# Single replacements in a minibinder against an EfeO-type cupredoxin-like domain

The binder covered a patch of β-strands and neighbouring loops on an EfeO-type cupredoxin-like domain-containing protein from Gammaproteobacteria, a surface that mixed charged side chains with exposed hydrophobic ones. All structures, and all gains, losses and neutral effects described here, were computed rather than measured.

Target sequence: MLKRSVMQHKVKRVISYMLLVMTSYSALAQREEFNIILKSHLFYPAEMTIPSNKKIKLIIDNQDASVEEFDSFSLNREKVLFPKQKSIIYIGPLSPGHYDFFGEYHPSSARGTIIVTDPELGTAVDGGTDNVN

Starting binder, 85 residues: MFEELIREFYALLIPEDRRRLIREVAEEMGAARDERSSWWAMLYVSEIAEELLLGQDVDEGSPEVVELLRRMRAFKRELMRLLSQ

Folding the sequences together gives this model.
């Protein structure tokens, strides 16, 4: 027989602490948020652009019923993506470049790239001083 | 014991009030359920702890952070190995 009454009381207390931590966390740091969906062992979008030289909050919504693991050597990140849950991965600050990631359990399909750009360089290129000569 | 390993890793970097929360979750899950449920709970707690660490403005190149991340990830890999059986 499970000790359900004792477990439920402790679980409620733990949930209260987790909510307090999440509230304090939001109040301490406000990071720019970027969203990726994992579905049918594919990341959407597969390419995502973020600004250089700042820490950002990557939110990955695993819509699959199976566990996955976000893995990236260049980002130096590995995080289990629990089934049917959102996971948070903080990345940066990073210099401009391409940073590949993949799903450990479906590496041939679950792949993507974080493209880090310098906002000043991107603005200059888009600002109409493009080399037409 | 996994519980002691969790306590040692998290005592170095996480504020005491948050360490107590993580410790209580790990103890509840590790002591009260079958082994598989305990491993999932420990994995979940480990992911929260790493997330909180990396959400701070920490120097990821510092020897203390490098070593803590190495230990946390080794523990996580062992849990994933057990869960894959």
């Amino acid at each position: 027989m499970l000790k359900r009454s004792v477990m439920q009381h402790k679980v409620k207390r733990v949930i209260s602490y987790m909510l307090l931590v999440m509230t304090s966390y939001s109040a301490l740091a406000q990071r720019e948020e970027f969203n990726i969906i994992l579905k049918s062992h594919l990341f959407y979008p597969a390419e995502m652009t973020i600004p250089s030289n700042k820490k950002i909050k990557l939110i990955i919504d695993n819509q699959d019923a199976s566990v996955e693991e976000f893995d990236s050597f260049s980002l130096n990140r590995e995080k289990v993506l629990f089934p049917k849950q959102k996971s948070i991965i903080y990345i940066g600050p990073l210099s401009p470049g391409h940073y590949d990631f993949f799903g450990e359990y479906h590496p041939s399909s679950a792949r993507g790239t974080i493209i880090v750009t310098d906002p000043e360089l991107g603005t200059a290129v888009d600002g109409g001083t493009d080399n037409v000569n | 014991m996994f519980e002691e390993l969790i306590r040692e890793f998290y005592a170095l970097l996480i504020p005491e009030d948050r360490r107590r929360l993580i410790r209580e979750v790990a103890e509840e899950m590790g002591a009260a359920r079958d082994e598989r449920s305990s491993w999932w709970a420990m994995l979940y707690v480990s992911e929260i702890a790493e997330e909180l660490l990396l959400g701070q403005d920490v120097d990821e190149g510092s020897p203390e952070v490098v070593e803590l991340l190495r230990r946390m990830r080794a523990f996580k890999r062992e849990l994933m190995r057990l869960l894959s059986q």

Binder helix 3 lay against target Val80, Phe82, Lys79, Ile88 and Tyr90. The loop after it reached target Arg31, Lys55 and Arg77, while helix 4 approached target Asn76, Glu78 and Tyr105. Each trial made one replacement in the baseline, the best design up to that point.

## Trial 1: L54N

L54N was a likely setback for predicted binding. Binder Leu54, in helix 3, lay against target Arg77 and made a backbone hydrogen bond to target Lys55. Asparagine kept both contacts, but the pose shifted and binder Arg73 came away from target Glu78. Leucine may have suited the aliphatic stem of the target arginine better than a small amide did. The starting design remained the baseline.

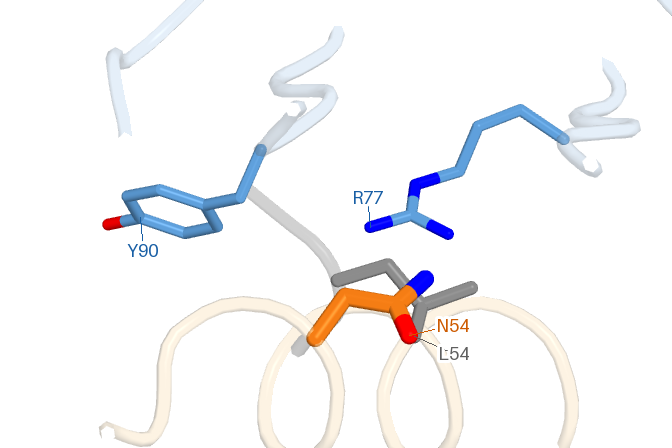
L54N near target Arg77 and Tyr90, with the old binder laid onto the new pose, the old side chain gray, the new one orange and target residues blue. Here and below, any dashes link polar atoms that lie close in one sampled model; the text goes by what most predictions agree on, which may be fewer bonds.

## Trial 2: M80K

With M80K, predicted binding went up. Binder Met80, in helix 4, had rested on target Val80 and Tyr105, whereas lysine formed a salt bridge with target Glu69. As the pose moved, binder Arg73 replaced binder Arg77 as the ionic partner of target Glu78, and binder Glu47 lost its backbone hydrogen bond to target Lys79 and its contact with target Phe82. A polar residue may have suited this acidic neighbourhood better than methionine, although no single contact could be credited. M80K entered the baseline.

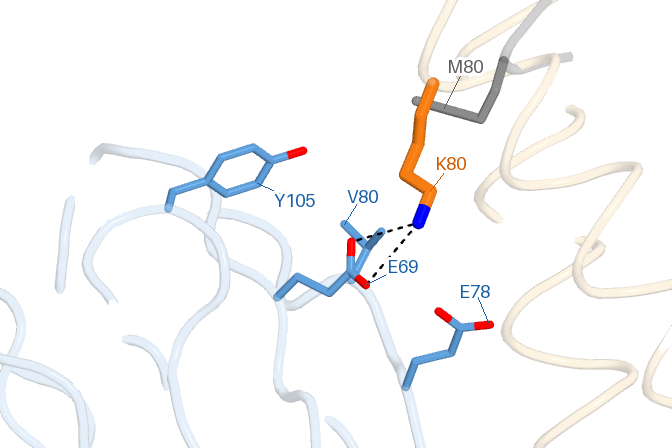
M80K with target Glu69, Glu78, Val80 and Tyr105, the old binder laid onto the new pose.

## Trial 3: F9Q

The computed change in binding for F9Q was negligible. Binder position 9, in helix 1, had no lasting contact with the target as either phenylalanine or glutamine, although the pose shifted. Phe9 was retained.

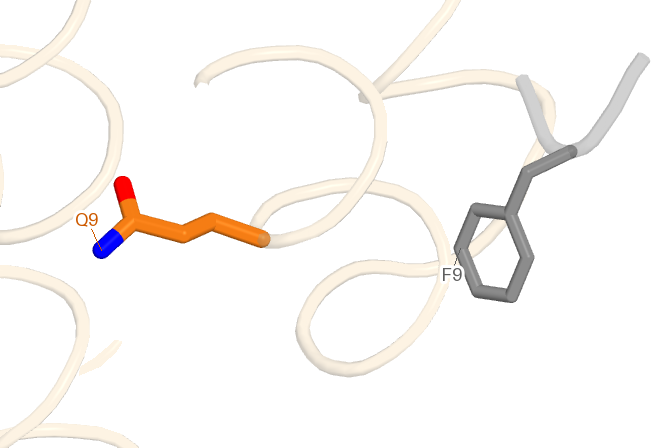
F9Q, the old binder laid onto the new pose, with no target residue close enough to draw.

## Trial 4: M1Y

The predicted effect of M1Y was neutral. Neither side chain at the binder's N-terminus engaged the target steadily. The pose moved, and target Glu78 lost its salt bridge with binder Arg73 and its backbone hydrogen bond from binder Lys76, apparently at little cost. The replacement was not kept.

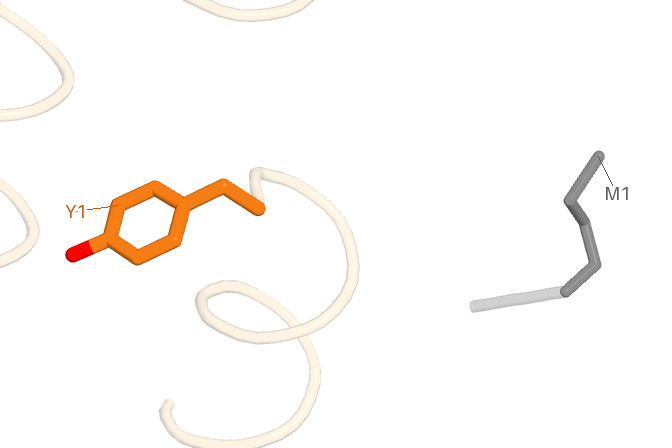
M1Y, the old binder laid onto the new pose, with no target residue near enough to show.

## Trial 5: E60K

What E60K did to modelled binding was weaken it. In the baseline, binder loop residue Glu60 formed salt bridges with target Lys55 and Arg77. Lysine lost them and sat near the like charge of target Arg31. In the shifted pose, binder Leu54 and Gln56 also lost their target contacts, while binder Glu47 gained contacts with target Lys79 and Phe82. Repulsion from this basic patch probably unseated the loop. Glu60 stayed.

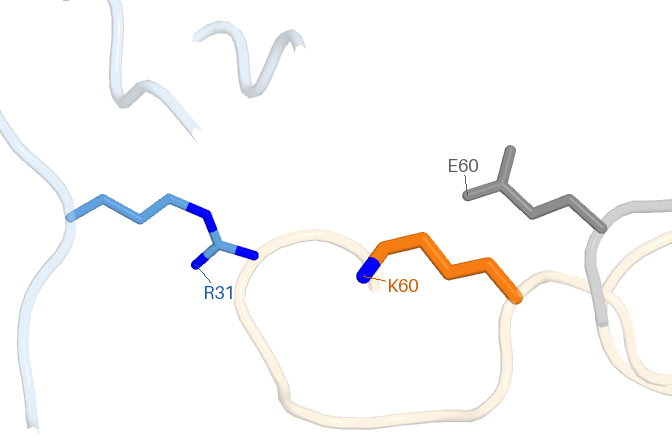
E60K beside target Arg31, the old binder laid onto the new pose.

## Trial 6: F9L

F9L was likely a wash for predicted binding. Leucine, like the helix 1 phenylalanine it replaced, made no steady target contact, and the salt bridge from binder Arg73 to target Glu78 lapsed. Position 9 thus appeared indifferent to both polar and aliphatic replacements. The baseline was unchanged.

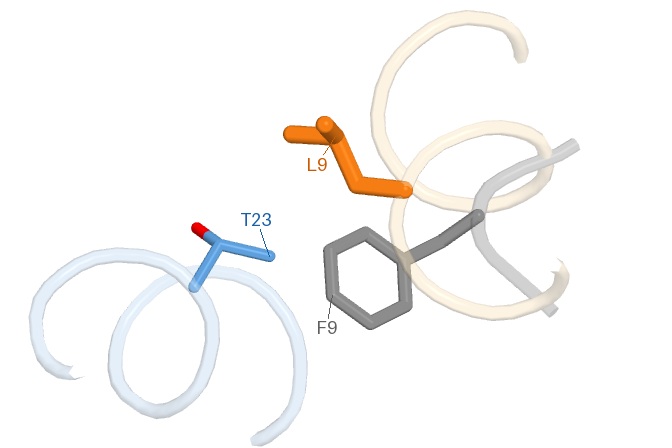
F9L and target Thr23, the old binder laid onto the new pose.

## Trial 7: E24R

Predicted binding rose with E24R. Binder position 24, in helix 2, had no persistent target contact before or after the charge reversal. The pose shifted, binder Arg73 lost its packing against target Asn76 and its salt bridge with target Glu78, and binder Lys76 lost its hydrogen bond to the Glu78 backbone. These contacts did not explain the gain. E24R joined M80K in the baseline.

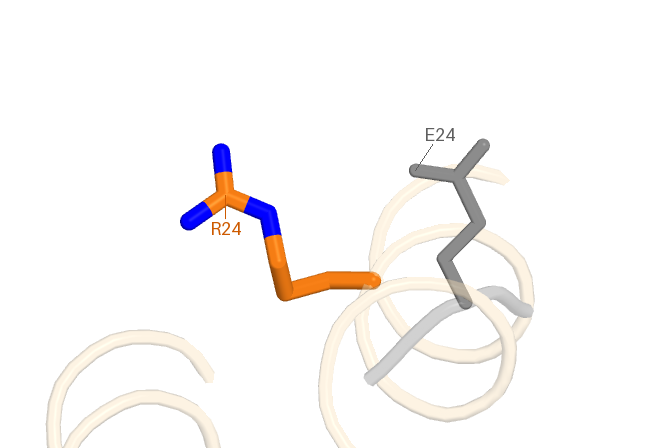
E24R, the old binder laid onto the new pose, with no target residue within drawing range.

## Trial 8: Q56E

For Q56E, the computed change in binding was a decrease. Binder loop residue Gln56 made a backbone hydrogen bond to target Lys55, which glutamate kept while adding a hydrogen bond to target Tyr25. The pose moved, and binder Lys76 regained the backbone of target Glu78, but binder Glu60 lost target Lys55. Another carboxylate may have disturbed an already acidic loop, although the contacts left the cause uncertain. Gln56 was retained.

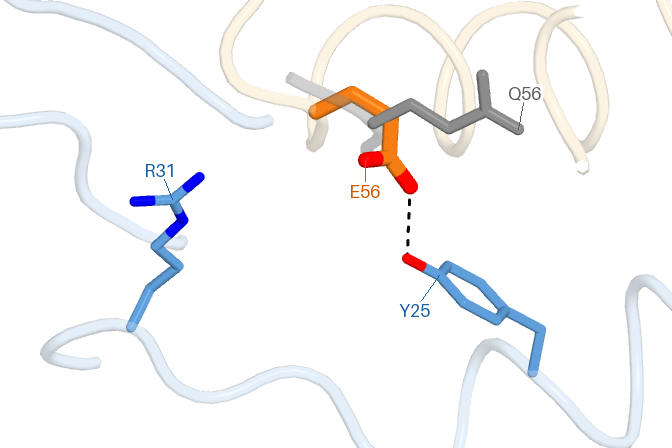
Q56E with target Tyr25 and Arg31, the old binder laid onto the new pose.

## Trial 9: Y44M

Y44M had a neutral effect on predicted binding. Binder Tyr44, in helix 3, lay against target Phe82 and hydrogen-bonded to target Gln85. Methionine preserved only the hydrophobic contact, suggesting that neither the ring nor its hydroxyl was essential. It was not carried forward.

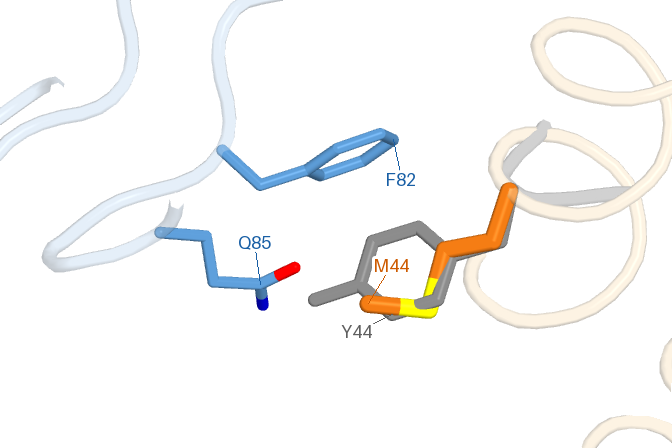
Y44M with target Phe82 and Gln85.

## Trial 10: E51K

E51K left modelled binding about as it was. Binder Glu51, in helix 3, paired with target Lys79 and lay across target Ile88 and Tyr90. Lysine kept the packing, while binder Glu47 and Glu50 took over the pairing with Lys79, which plausibly cushioned the charge reversal. Binder Glu60 lost target Lys55, and binder Lys76 bonded to the backbone of target Glu78. Glu51 stayed.

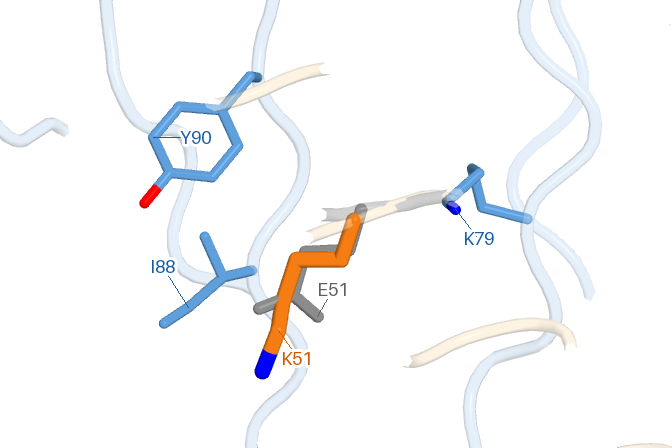
E51K with target Lys79, Ile88 and Tyr90.

## Trial 11: E47G

E47G was expected to be a wash for binding. Binder Glu47, in helix 3, rested on target Lys79 and Val80 and hydrogen-bonded to the Val80 backbone, whereas glycine only grazed Lys79. New salt bridges, from binder Lys76 to target Glu78 and binder Lys80 to target Glu104, may have offset the loss. The baseline stood.

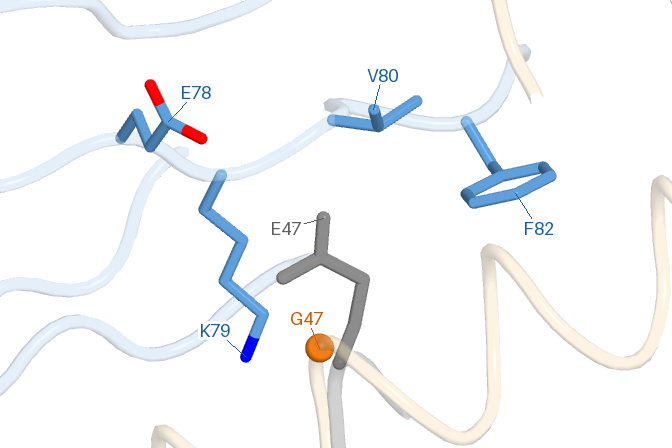
E47G with target Glu78, Lys79, Val80 and Phe82.

## Trial 12: R73T

With R73T, predicted binding stayed put. Binder Arg73, in helix 4, hydrogen-bonded to target Asn76 and leaned on target Glu78, but also lay near the positive charge of target Arg77. Threonine merely brushed Glu78. Binder Lys80 gained a salt bridge with that residue, and binder Glu60 lost target Lys55. Relief of repulsion may have helped balance the lost bonds. Arg73 was kept.

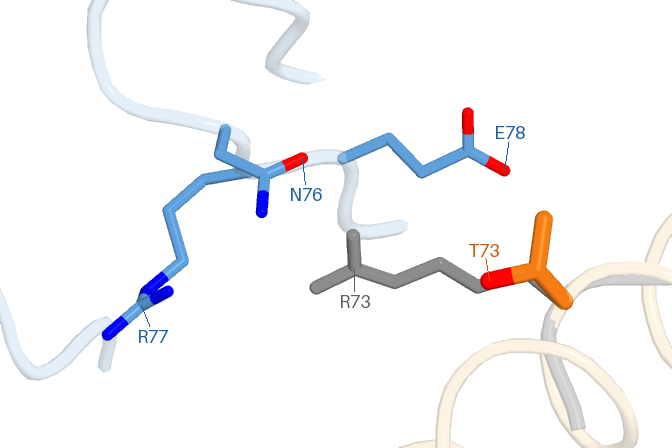
R73T with target Asn76, Arg77 and Glu78.

## Trial 13: E51F

The computed change in binding for E51F was a large decrease. Phenylalanine still contacted target Ile88 and Tyr90 but lacked the glutamate's salt bridge to target Lys79. Binder Glu47 picked up Lys79, while binder Gly55 lost its backbone hydrogen bond to target Arg31 and binder Glu60 lost target Lys55. Since lysine had been tolerated here, the missing acid was an unlikely explanation by itself. A rigid, uncharged ring may have fitted poorly where flexible, charged side chains could adapt. Glu51 was retained.

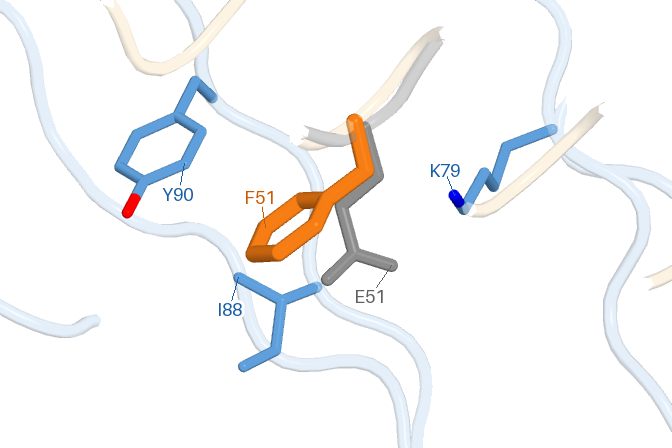
E51F with target Lys79, Ile88 and Tyr90.

## Trial 14: K80T

The modelled effect of K80T on binding was neutral. Threonine gave up the salt bridge from binder Lys80 to target Glu69 and only skimmed target Val80 and Tyr105, while binder Arg77 again paired with target Glu78. The earlier gain at this position may therefore have owed more to exchanging methionine for a polar residue than to the Glu69 bridge. Lys80 remained.

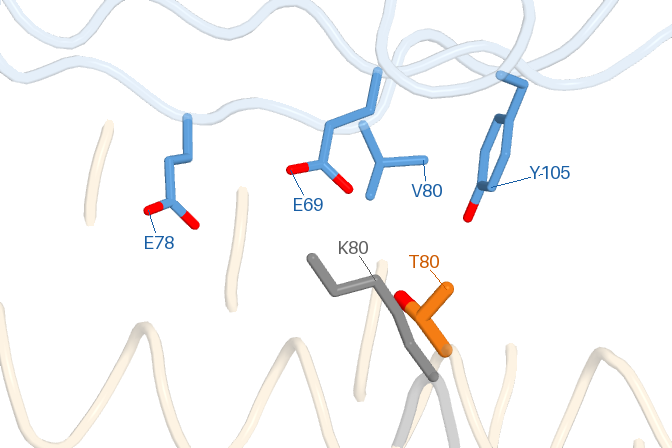
K80T with target Glu69, Glu78, Val80 and Tyr105.

## Trial 15: E51R

E51R left predicted binding essentially unchanged. Like lysine, arginine lay across target Ile88 and Tyr90 and ceded target Lys79 to binder Glu47 and Glu50. Binder Arg73 paired with target Glu78, and binder Glu60 lost target Lys55. This supported the inference that flexible side chains of either charge suited position 51. The replacement was not adopted.

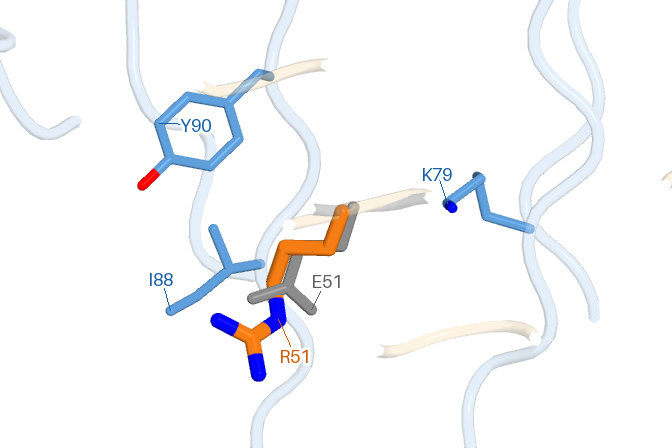
E51R with target Lys79, Ile88 and Tyr90.

## Trial 16: D57Q

D57Q was likely a wash for computed binding. Binder loop residue Asp57 formed a salt bridge with target Arg31, which glutamine scarcely reached, and binder Glu60 also lost target Lys55. Such exposed ion pairs may have added little, since water competes for both partners. Asp57 stayed.

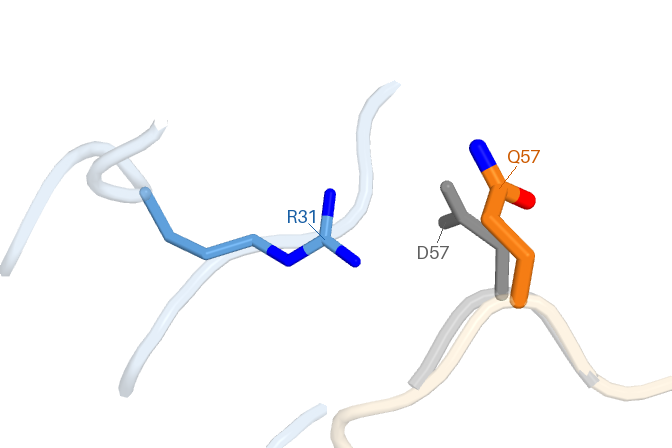
D57Q beside target Arg31.

## Final design and the target's preferences

The best design overall carried E24R/M80K. It was predicted to bind far better than the starting design, with a confidently modelled interface.

Final binder: MFEELIREFYALLIPEDRRRLIRRVAEEMGAARDERSSWWAMLYVSEIAEELLLGQDVDEGSPEVVELLRRMRAFKRELKRLLSQ

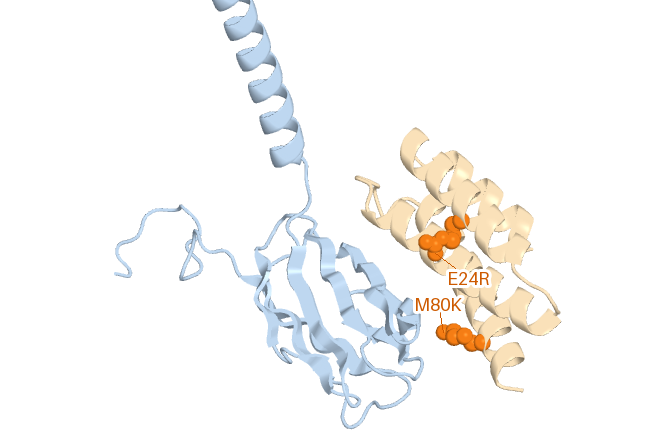
The final complex, with the target pale blue, the binder pale orange and the E24R/M80K side chains as orange spheres.

The predictions favored an interface carried by binder helix 3 and the following loop. Binder Trp40, Leu43 and Tyr44 covered target Phe82, with Leu43 also on target Val80. The first two were never varied, and methionine sufficed at 44. Binder position 51, over target Ile88 and Tyr90, accepted flexible side chains of either charge. Leucine was preferred at 54, glutamine at 56 and an acid at 60, facing the target's basic Lys55 and Arg77. In helix 4, a polar residue suited position 80, and arginine was favored at 24 in helix 2 for reasons the contacts did not reveal.

The side-chain bonds of binder Glu47, Asp57 and Arg73 appeared individually dispensable. The predictions argued against asparagine at 54, glutamate at 56, a positive charge at 60 and, most strongly, phenylalanine at 51.